Biochemist: A lone tryptophan sits on a helix in the site on our target, a PqqD family protein from Adlercreutzia. The binder is a nanobody, numbered sequentially along its chain.

Target: MKTRSLAPGAYLARSGQGVSLYDADGKCFAMNKMGGSILALALTGLSAEGIADALRHYFNGTPTQSRDEVAAWLDEMEASGFLNS

Starting nanobody: EVQLVESGGGLVQPGGSLRLSCAASGFTFSKYAMSWVRQAPGKGLEWIGVIYRRGYAFYNPSLKSLVTISRDNSKNTLYLQMNSLRAEDTATYYCAREQPMVTPGDLHGMDIWGQGTTVTVSS

Modelled complex:
Amino acid sequence: MKTRSLAPGAYLARSGQGVSLYDADGKCFAMNKMGGSILALALTGLSAEGIADALRHYFNGTPTQSRDEVAAWLDEMEASGFLNS
Amino acid sequence: EVQLVESGGGLVQPGGSLRLSCAASGFTFSKYAMSWVRQAPGKGLEWIGVIYRRGYAFYNPSLKSLVTISRDNSKNTLYLQMNSLRAEDTATYYCAREQPMVTPGDLHGMDIWGQGTTVTVSS
């Protein structure tokens, strides 16, 4: 399990059929469905492997991100300042 | 002015190799994930792959044996190495800047595109 949180002042909100992230300055970043799912699962403390497993179940019958792809995307979110760990 | 300019396209024989370059200017290149996308004549856009700012690359599974994406942040340049080219790889090749928060492969996450460079694979 890996403890993660959104950057201070940031929050997620529903946006049409998707999810958006709002930062502390109020800037909005739209997400695709896969990105929103990965981020939500990451905030529950799941590892990249656990997230990849959950995605395969959740998106049954469609291609989903592998453990390595999930880890790299989350690392990018941390490097960009959207996630703290 | 934010700009992406592809180069290195041209005519190549089947089985050949080619390296495309994408020169970036007007933004902090090292802060963005970058993608390659191609469009064969009369076809839709096909995502090739992404490279993250730390150099991790991920590919369209159908193309991963043919391509390697790299970047040189000190030169603001993105590269696409293509090997064992076939006639079906004839296309215009574009580089694109990825917006954050969109997982790779979703074309809606690409906000700045180059003009493209044309690769023709023909005898």
């Amino acid at each position: 399990m890996k403890t993660r949180s959104l950057a201070p002042g940031a929050y997620l909100a529903r946006s049409g059929q998707g999810v958006s992230l709002y930062d502390a300055d109020g800037k909005c970043f739209a997400m695709n469905k896969m990105g929103g799912s990965i981020l939500a699962l990451a905030l529950t403390g799941l590892s990249a492997e656990g997230i990849a497993d959950a995605l395969r179940h959740y998106f049954n019958g469609t291609p989903t991100q592998s453990r390595d792809e999930v880890a790299a995307w989350l690392d990018e979110m941390e490097a960009s300042g959207f996630l703290n760990s | 002015e934010v700009q992406l300019v592809e180069s290195g396209g041209g005519l190549v024989q089947p089985g050949g190799s080619l390296r495309l370059s994408c020169a970036a200017s007007g933004f902090t290149f090292s802060k963005y994930a970058m993608s390659w996308v191609r469009q064969a004549p009369g076809k839709g856009l096909e995502w090739i792959g992404v490279i993250y700012r730390r150099g991790y690359a991920f590919y369209n599974p159908s193309l991963k044996s043919l391509v390697t994406i790299s970047r040189d942040n000190s030169k603001n340049t993105l590269y696409l190495q293509m090997n064992s080219l076939r006639a079906e790889d004839t296309a215009t090749y574009y580089c694109a800047r990825e917006q954050p928060m969109v997982t790779p492969g979703d074309l809606h996450g690409m906000d700045i595109w180059g003009q493209g460079t044309t690769v023709t694979v023909s005898s």

How do they meet?

Structural biologist: All structures and binding outcomes here are predicted, not measured. That tryptophan, Trp73, meets Thr103 of the nanobody's CDR3 loop, while Met101 of the same loop occupies a hydrophobic patch formed by target Leu21, Phe29, Met31, Met77 and Phe82. CDR2 lies along the acidic helix carrying target Asp68, Glu69, Asp75 and Glu76.

Biochemist: Each step edits the running best, initially this design. What does A33F/M101V do?

Structural biologist: It is predicted to be deleterious. Ala33 in CDR1 only grazes target Glu76, so phenylalanine may crowd it, and valine may fit the patch less well than methionine. The variant has no reliable pose to check this against.

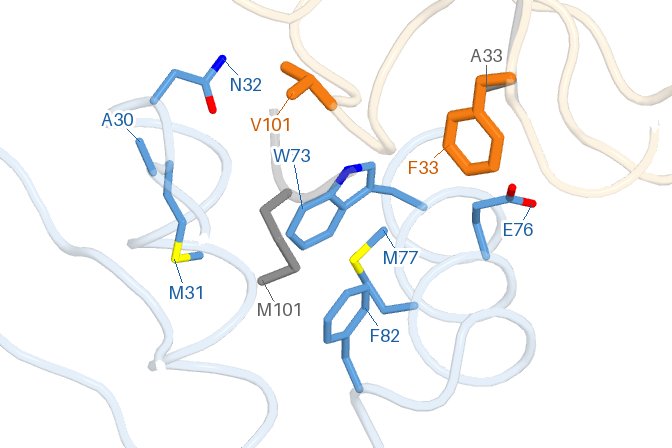
M101V/A33F overlaid on the earlier pose near target Met31, Glu76 and Met77, with old side chains gray, new ones orange and target residues blue. Dashes in these pictures mark polar contacts in a single prediction; only those that persist from model to model count as bonds in the text.

Biochemist: And A33Y/V102I/T103S?

Structural biologist: Predicted binding is weaker. Binder Val102 rests against target Asn32, while Thr103 hydrogen-bonds to that asparagine and touches target Met34 and Trp73. Serine keeps the hydroxyl but lacks a methyl group, possibly costing packing, though the new contacts are uncertain.

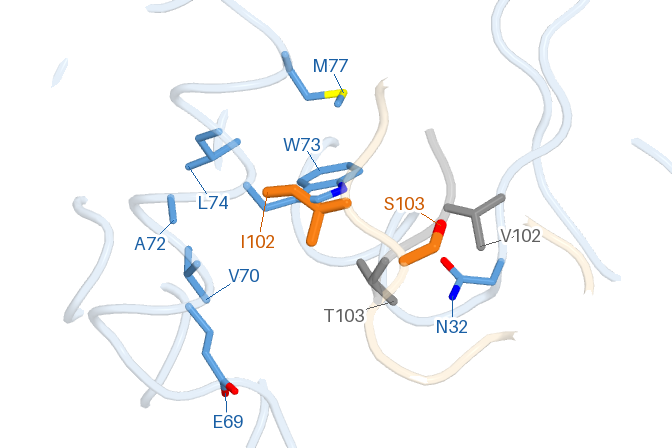
T103S/V102I overlaid on the earlier pose, near target Asn32 and Trp73.

Biochemist: What about R53M/M101Y/T103S?

Structural biologist: That set is predicted to be damaging. Binder Arg53 hydrogen-bonds to target Ser80 and the Ala79 backbone, which methionine's side chain is unlikely to reproduce. With CDR3 also altered and no dependable pose, the blame cannot be assigned.

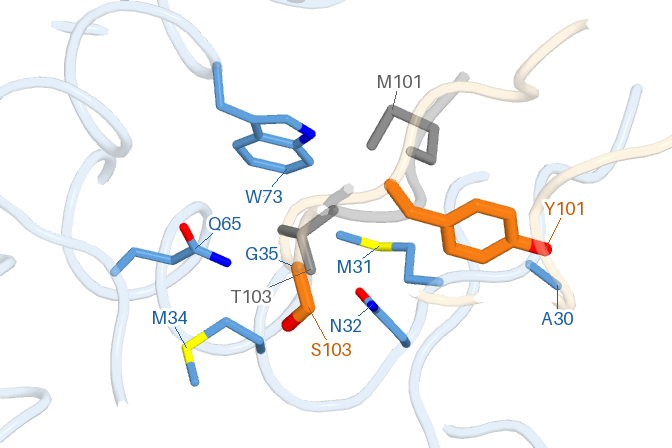
M101Y/T103S overlaid on the earlier pose, near target Met31, Asn32 and Trp73.

Biochemist: How does Y52E/V102W fare?

Structural biologist: It weakens predicted binding. Binder Tyr52 lies against target Ala72 and Glu76, where a glutamate could be repelled, and tryptophan may be awkward beside target Asn32. Both are inferences, as the variant's placement is unresolved.

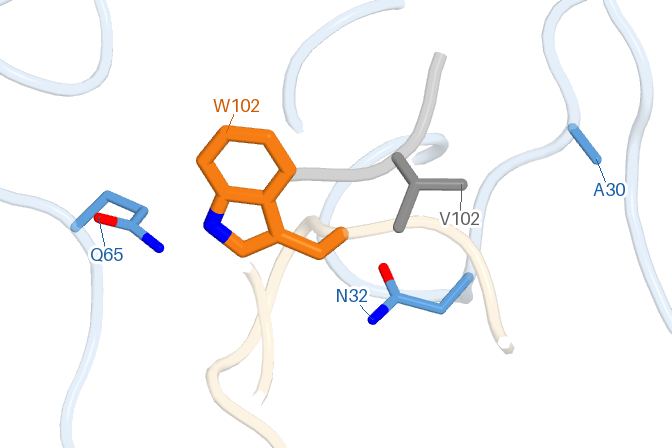
V102W with target Ala30, Asn32 and Gln65.

Biochemist: And A33I/F58R?

Structural biologist: The pair is predicted to be deleterious. Binder Phe58 covers target Asp68, Glu69 and Ala72. Arginine might seem suited to those acids, but no trustworthy pose emerges. Losing the ring or crowding target Glu76 with isoleucine could be responsible.

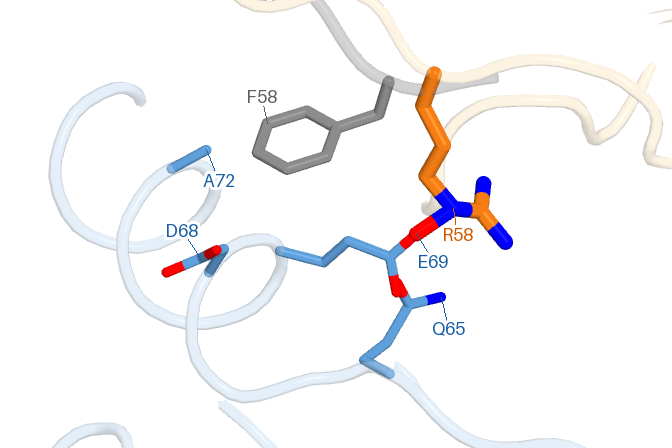
F58R with target Asp68, Glu69 and Ala72.

Biochemist: What comes of P100L/V102N/D106G?

Structural biologist: Weaker predicted binding. Binder Pro100 sits against target Phe29 and Phe82, while binder Val102 and, faintly, Asp106 touch target Asn32. Removing a proline and adding a glycine may loosen CDR3, though its new position is unclear.

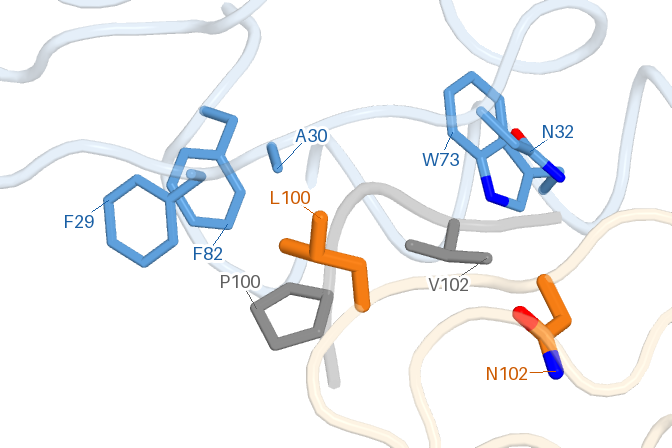
V102N/P100L overlaid on the earlier pose, near target Phe29, Asn32 and Phe82.

Biochemist: And K31S/R53T/M101G?

Structural biologist: Predicted binding is far stronger, and this becomes the running best. Thr53 trades arginine's bonds to target Ala79 and Ser80 for backbone and side-chain hydrogen bonds to Glu76. Gly101 gives up methionine's packing in the patch, but binder Gln99 now meets target Phe29, and binder Val102 reaches target Met31. Binder position 31 makes no lasting contact either way. A short hydroxyl side chain suiting the glutamate is a plausible explanation, but no edit is isolated.

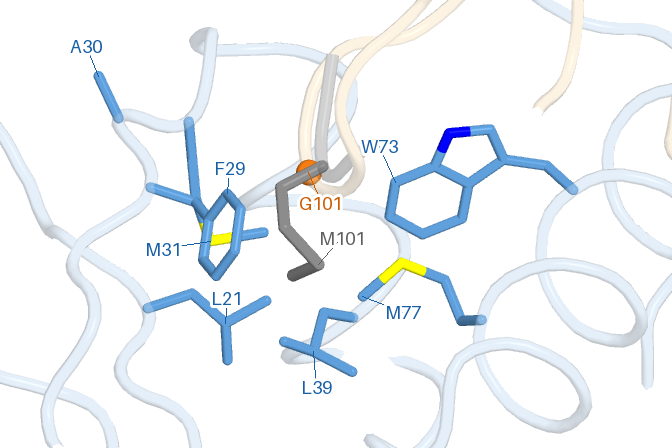
M101G with target Leu21, Phe29, Met31 and Met77.

Biochemist: From that design, what does Y52R/F58S/T103N do?

Structural biologist: It is predicted to be severely damaging. It strips the aromatic rings of binder Tyr52 and Phe58 from the acidic helix and replaces the threonine bonded to target Asn32. Any of these could matter, and the variant cannot be placed reliably.

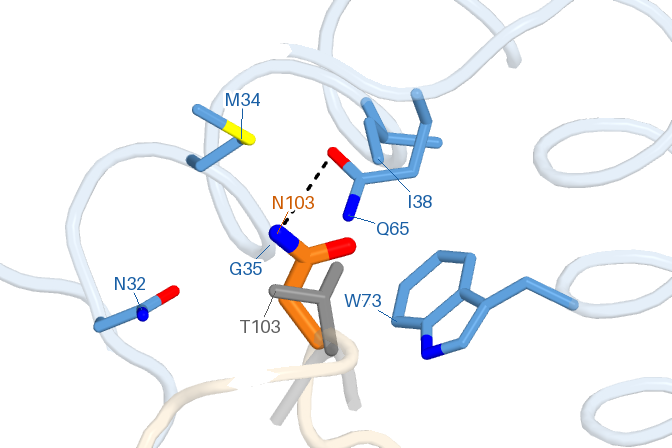
T103N with target Asn32, Met34 and Trp73.

Biochemist: What about A33R/R54N?

Structural biologist: Predicted binding is much weaker. Arg33 gains a salt bridge to target Glu76, but Asn54 loses arginine's bridge to target Asp75, and binder Thr53 lets go of Glu76. The new arginine may compete for a glutamate that is already well engaged.

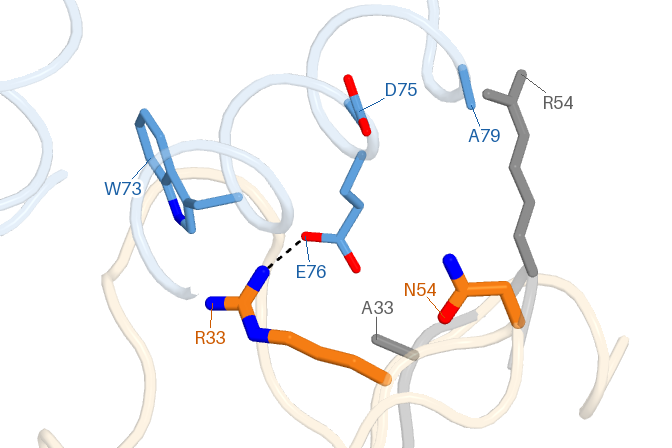
A33R/R54N with target Asp75 and Glu76.

Biochemist: And R54H/F58M/P100M?

Structural biologist: Strongly deleterious, by prediction. Histidine, shorter and mostly uncharged, is probably a poor partner for target Asp75. Flexible methionines also replace the rings lying on the helix and on target Phe29 and Phe82. No settled pose tells these effects apart.

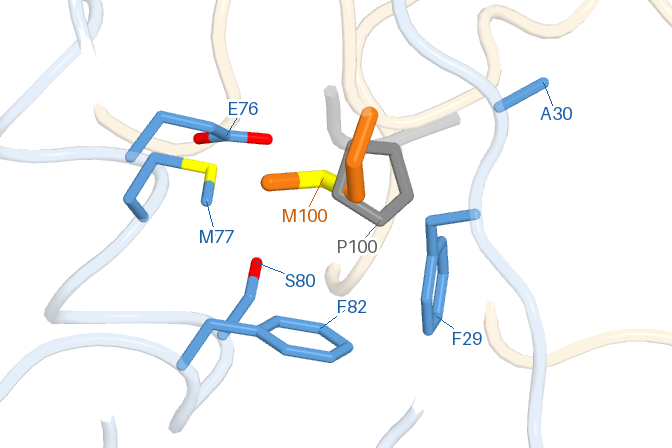
P100M with target Phe29, Met77 and Phe82.

Biochemist: How does G101F/T103Y fare?

Structural biologist: Its predicted binding is far weaker. Phe101 fills the hydrophobic patch, but binder Gln99 and Pro100 lose their packing. Tyr103 reaches target Ile38 and keeps the backbone hydrogen bond to Asn32, yet loses the side-chain one. The large rings seem to gain contacts by displacing others.

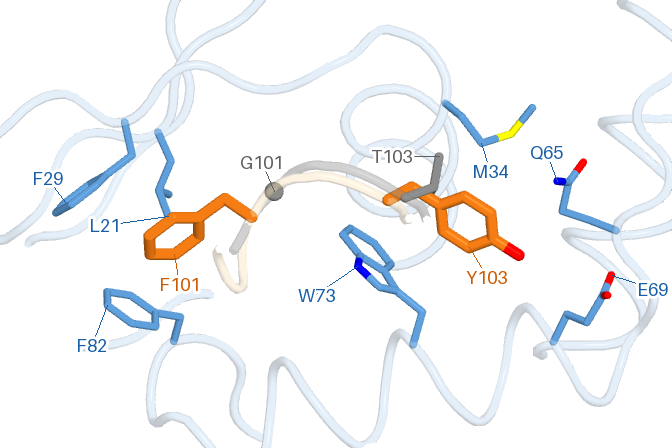
T103Y/G101F with target Leu21, Phe29, Met34 and Trp73.

Biochemist: And G101L/V102Y?

Structural biologist: This step is predicted to be beneficial, and both edits join the running best. Leu101 fills the patch that glycine leaves open, and binder Pro100 keeps its packing, although Gln99 loses target Phe29. Tyr102 retains valine's contacts with target Met31 and Asn32 and its backbone hydrogen bond to Trp73, and adds Ala30. Either edit, or both, may supply the gain.

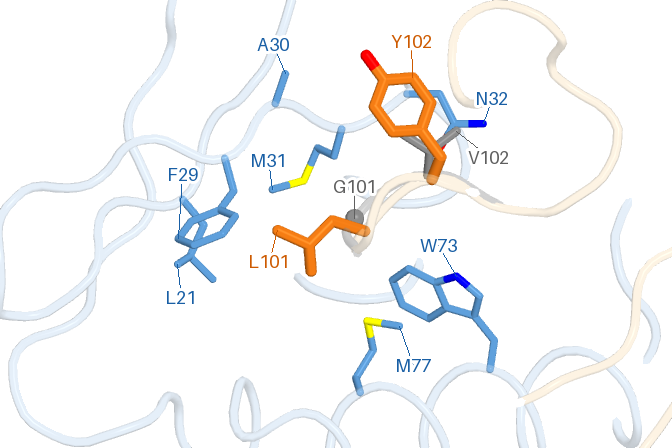
G101L/V102Y with target Leu21, Phe29, Ala30 and Met31.

Biochemist: On that background, what about Y102S/T103F?

Structural biologist: It is predicted to be highly damaging. Ser102 no longer covers target Ala30 and Met31. Phe103 spreads onto target Ile38, Gln65 and Glu69 but has no hydroxyl for Asn32. The nanobody shifts, breaking its Arg54 salt bridge to target Asp75 and the hydrogen bond its Asp106 makes to Asn32 in the running best.

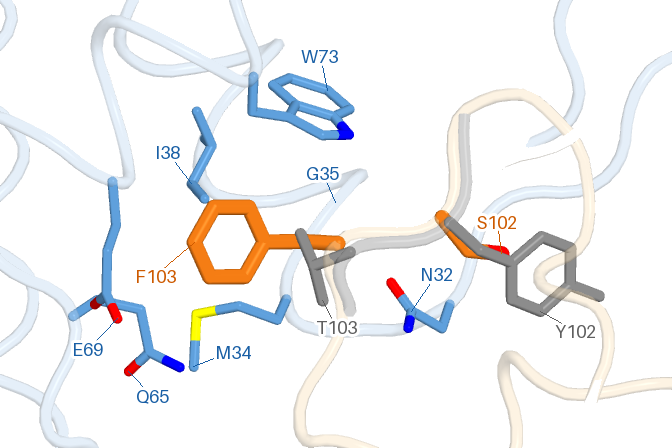
T103F/Y102S with target Asn32, Ile38, Glu69 and Trp73.

Biochemist: What does T103N/P104Y do?

Structural biologist: Predicted binding becomes much weaker. Asparagine is polar but may not match threonine's fit between target Asn32, Met34 and Trp73. Binder Pro104 only brushes target Gln65 and Trp73, though it could shape the loop. The new contacts are undetermined.

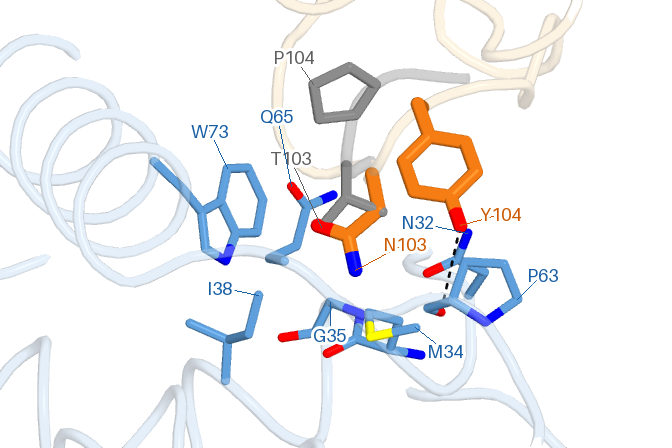
T103N/P104Y with target Asn32, Met34, Gln65 and Trp73.

Biochemist: And Y102L/T103N/P104Y?

Structural biologist: That too is predicted to be strongly deleterious. Putting leucine where tyrosine covers target Ala30, Met31 and Asn32 does not rescue the other two edits, and the pose remains uncertain.

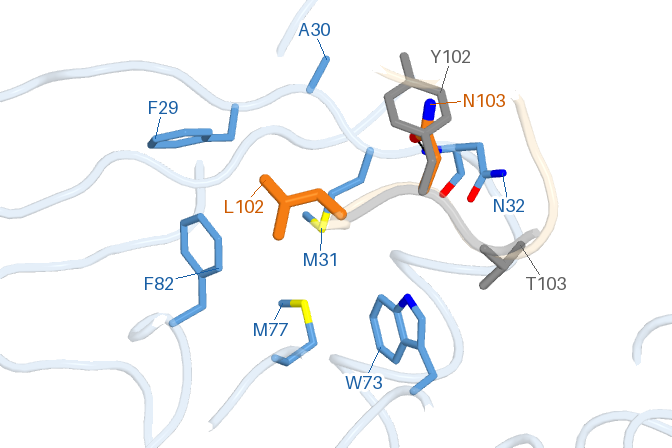
Y102L/T103N with target Ala30, Met31, Asn32 and Trp73.

Biochemist: What about F58Y/Y102V/D106H?

Structural biologist: Predicted binding is far weaker. The edits add a hydroxyl near target Asp68 and Glu69, remove the ring on Ala30 and replace the aspartate bonded to Asn32. Valine serves at binder position 102 in earlier designs, which casts some suspicion on the other edits, but there is no credible pose to explain the drop.

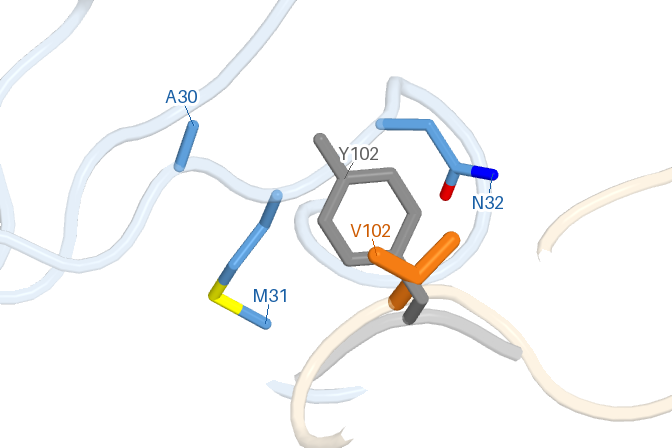
Y102V with target Ala30, Met31 and Asn32.

Biochemist: Which design ranks highest overall?

Structural biologist: The one carrying K31S/R53T/M101L/V102Y relative to the start. Its interface is confidently modelled, and its predicted binding is far stronger than the starting design's.

Its sequence: EVQLVESGGGLVQPGGSLRLSCAASGFTFSSYAMSWVRQAPGKGLEWIGVIYTRGYAFYNPSLKSLVTISRDNSKNTLYLQMNSLRAEDTATYYCAREQPLYTPGDLHGMDIWGQGTTVTVSS

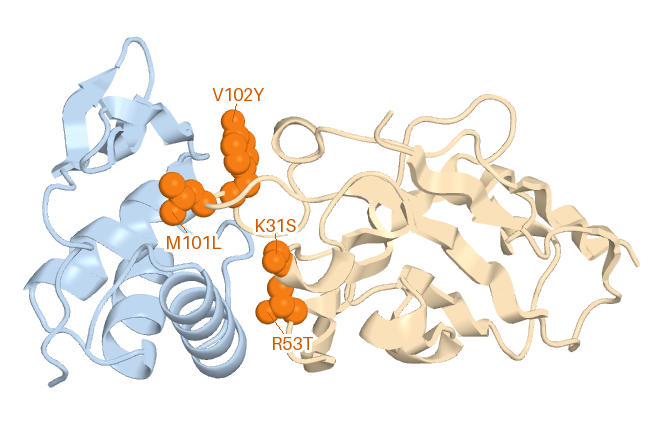
The whole final complex, target pale blue and binder pale orange, with side chains that differ from the start as orange spheres.

Biochemist: So what does this target want from a binder?

Structural biologist: Along the acidic helix, the predictions favor aromatic rings at binder positions 52 and 58, a threonine at 53 to hydrogen-bond with target Glu76, and an arginine at 54 to pair with target Asp75.

In CDR3, they favor Pro100 against target Phe29 and Phe82, a medium-sized aliphatic Leu101 in the hydrophobic patch, and Tyr102 across target Ala30 and Met31. Binder Thr103 and Asp106 supply hydrogen bonds to target Asn32, with the compact threonine also fitting against Met34 and Trp73.

They disfavor variants that enlarge binder Ala33, remove the CDR2 rings or Arg54, or replace Pro100 or Thr103. Since the edits always come in groups, these are patterns rather than isolated effects. A new salt bridge or a larger ring tends not to pay when existing contacts are lost along with it.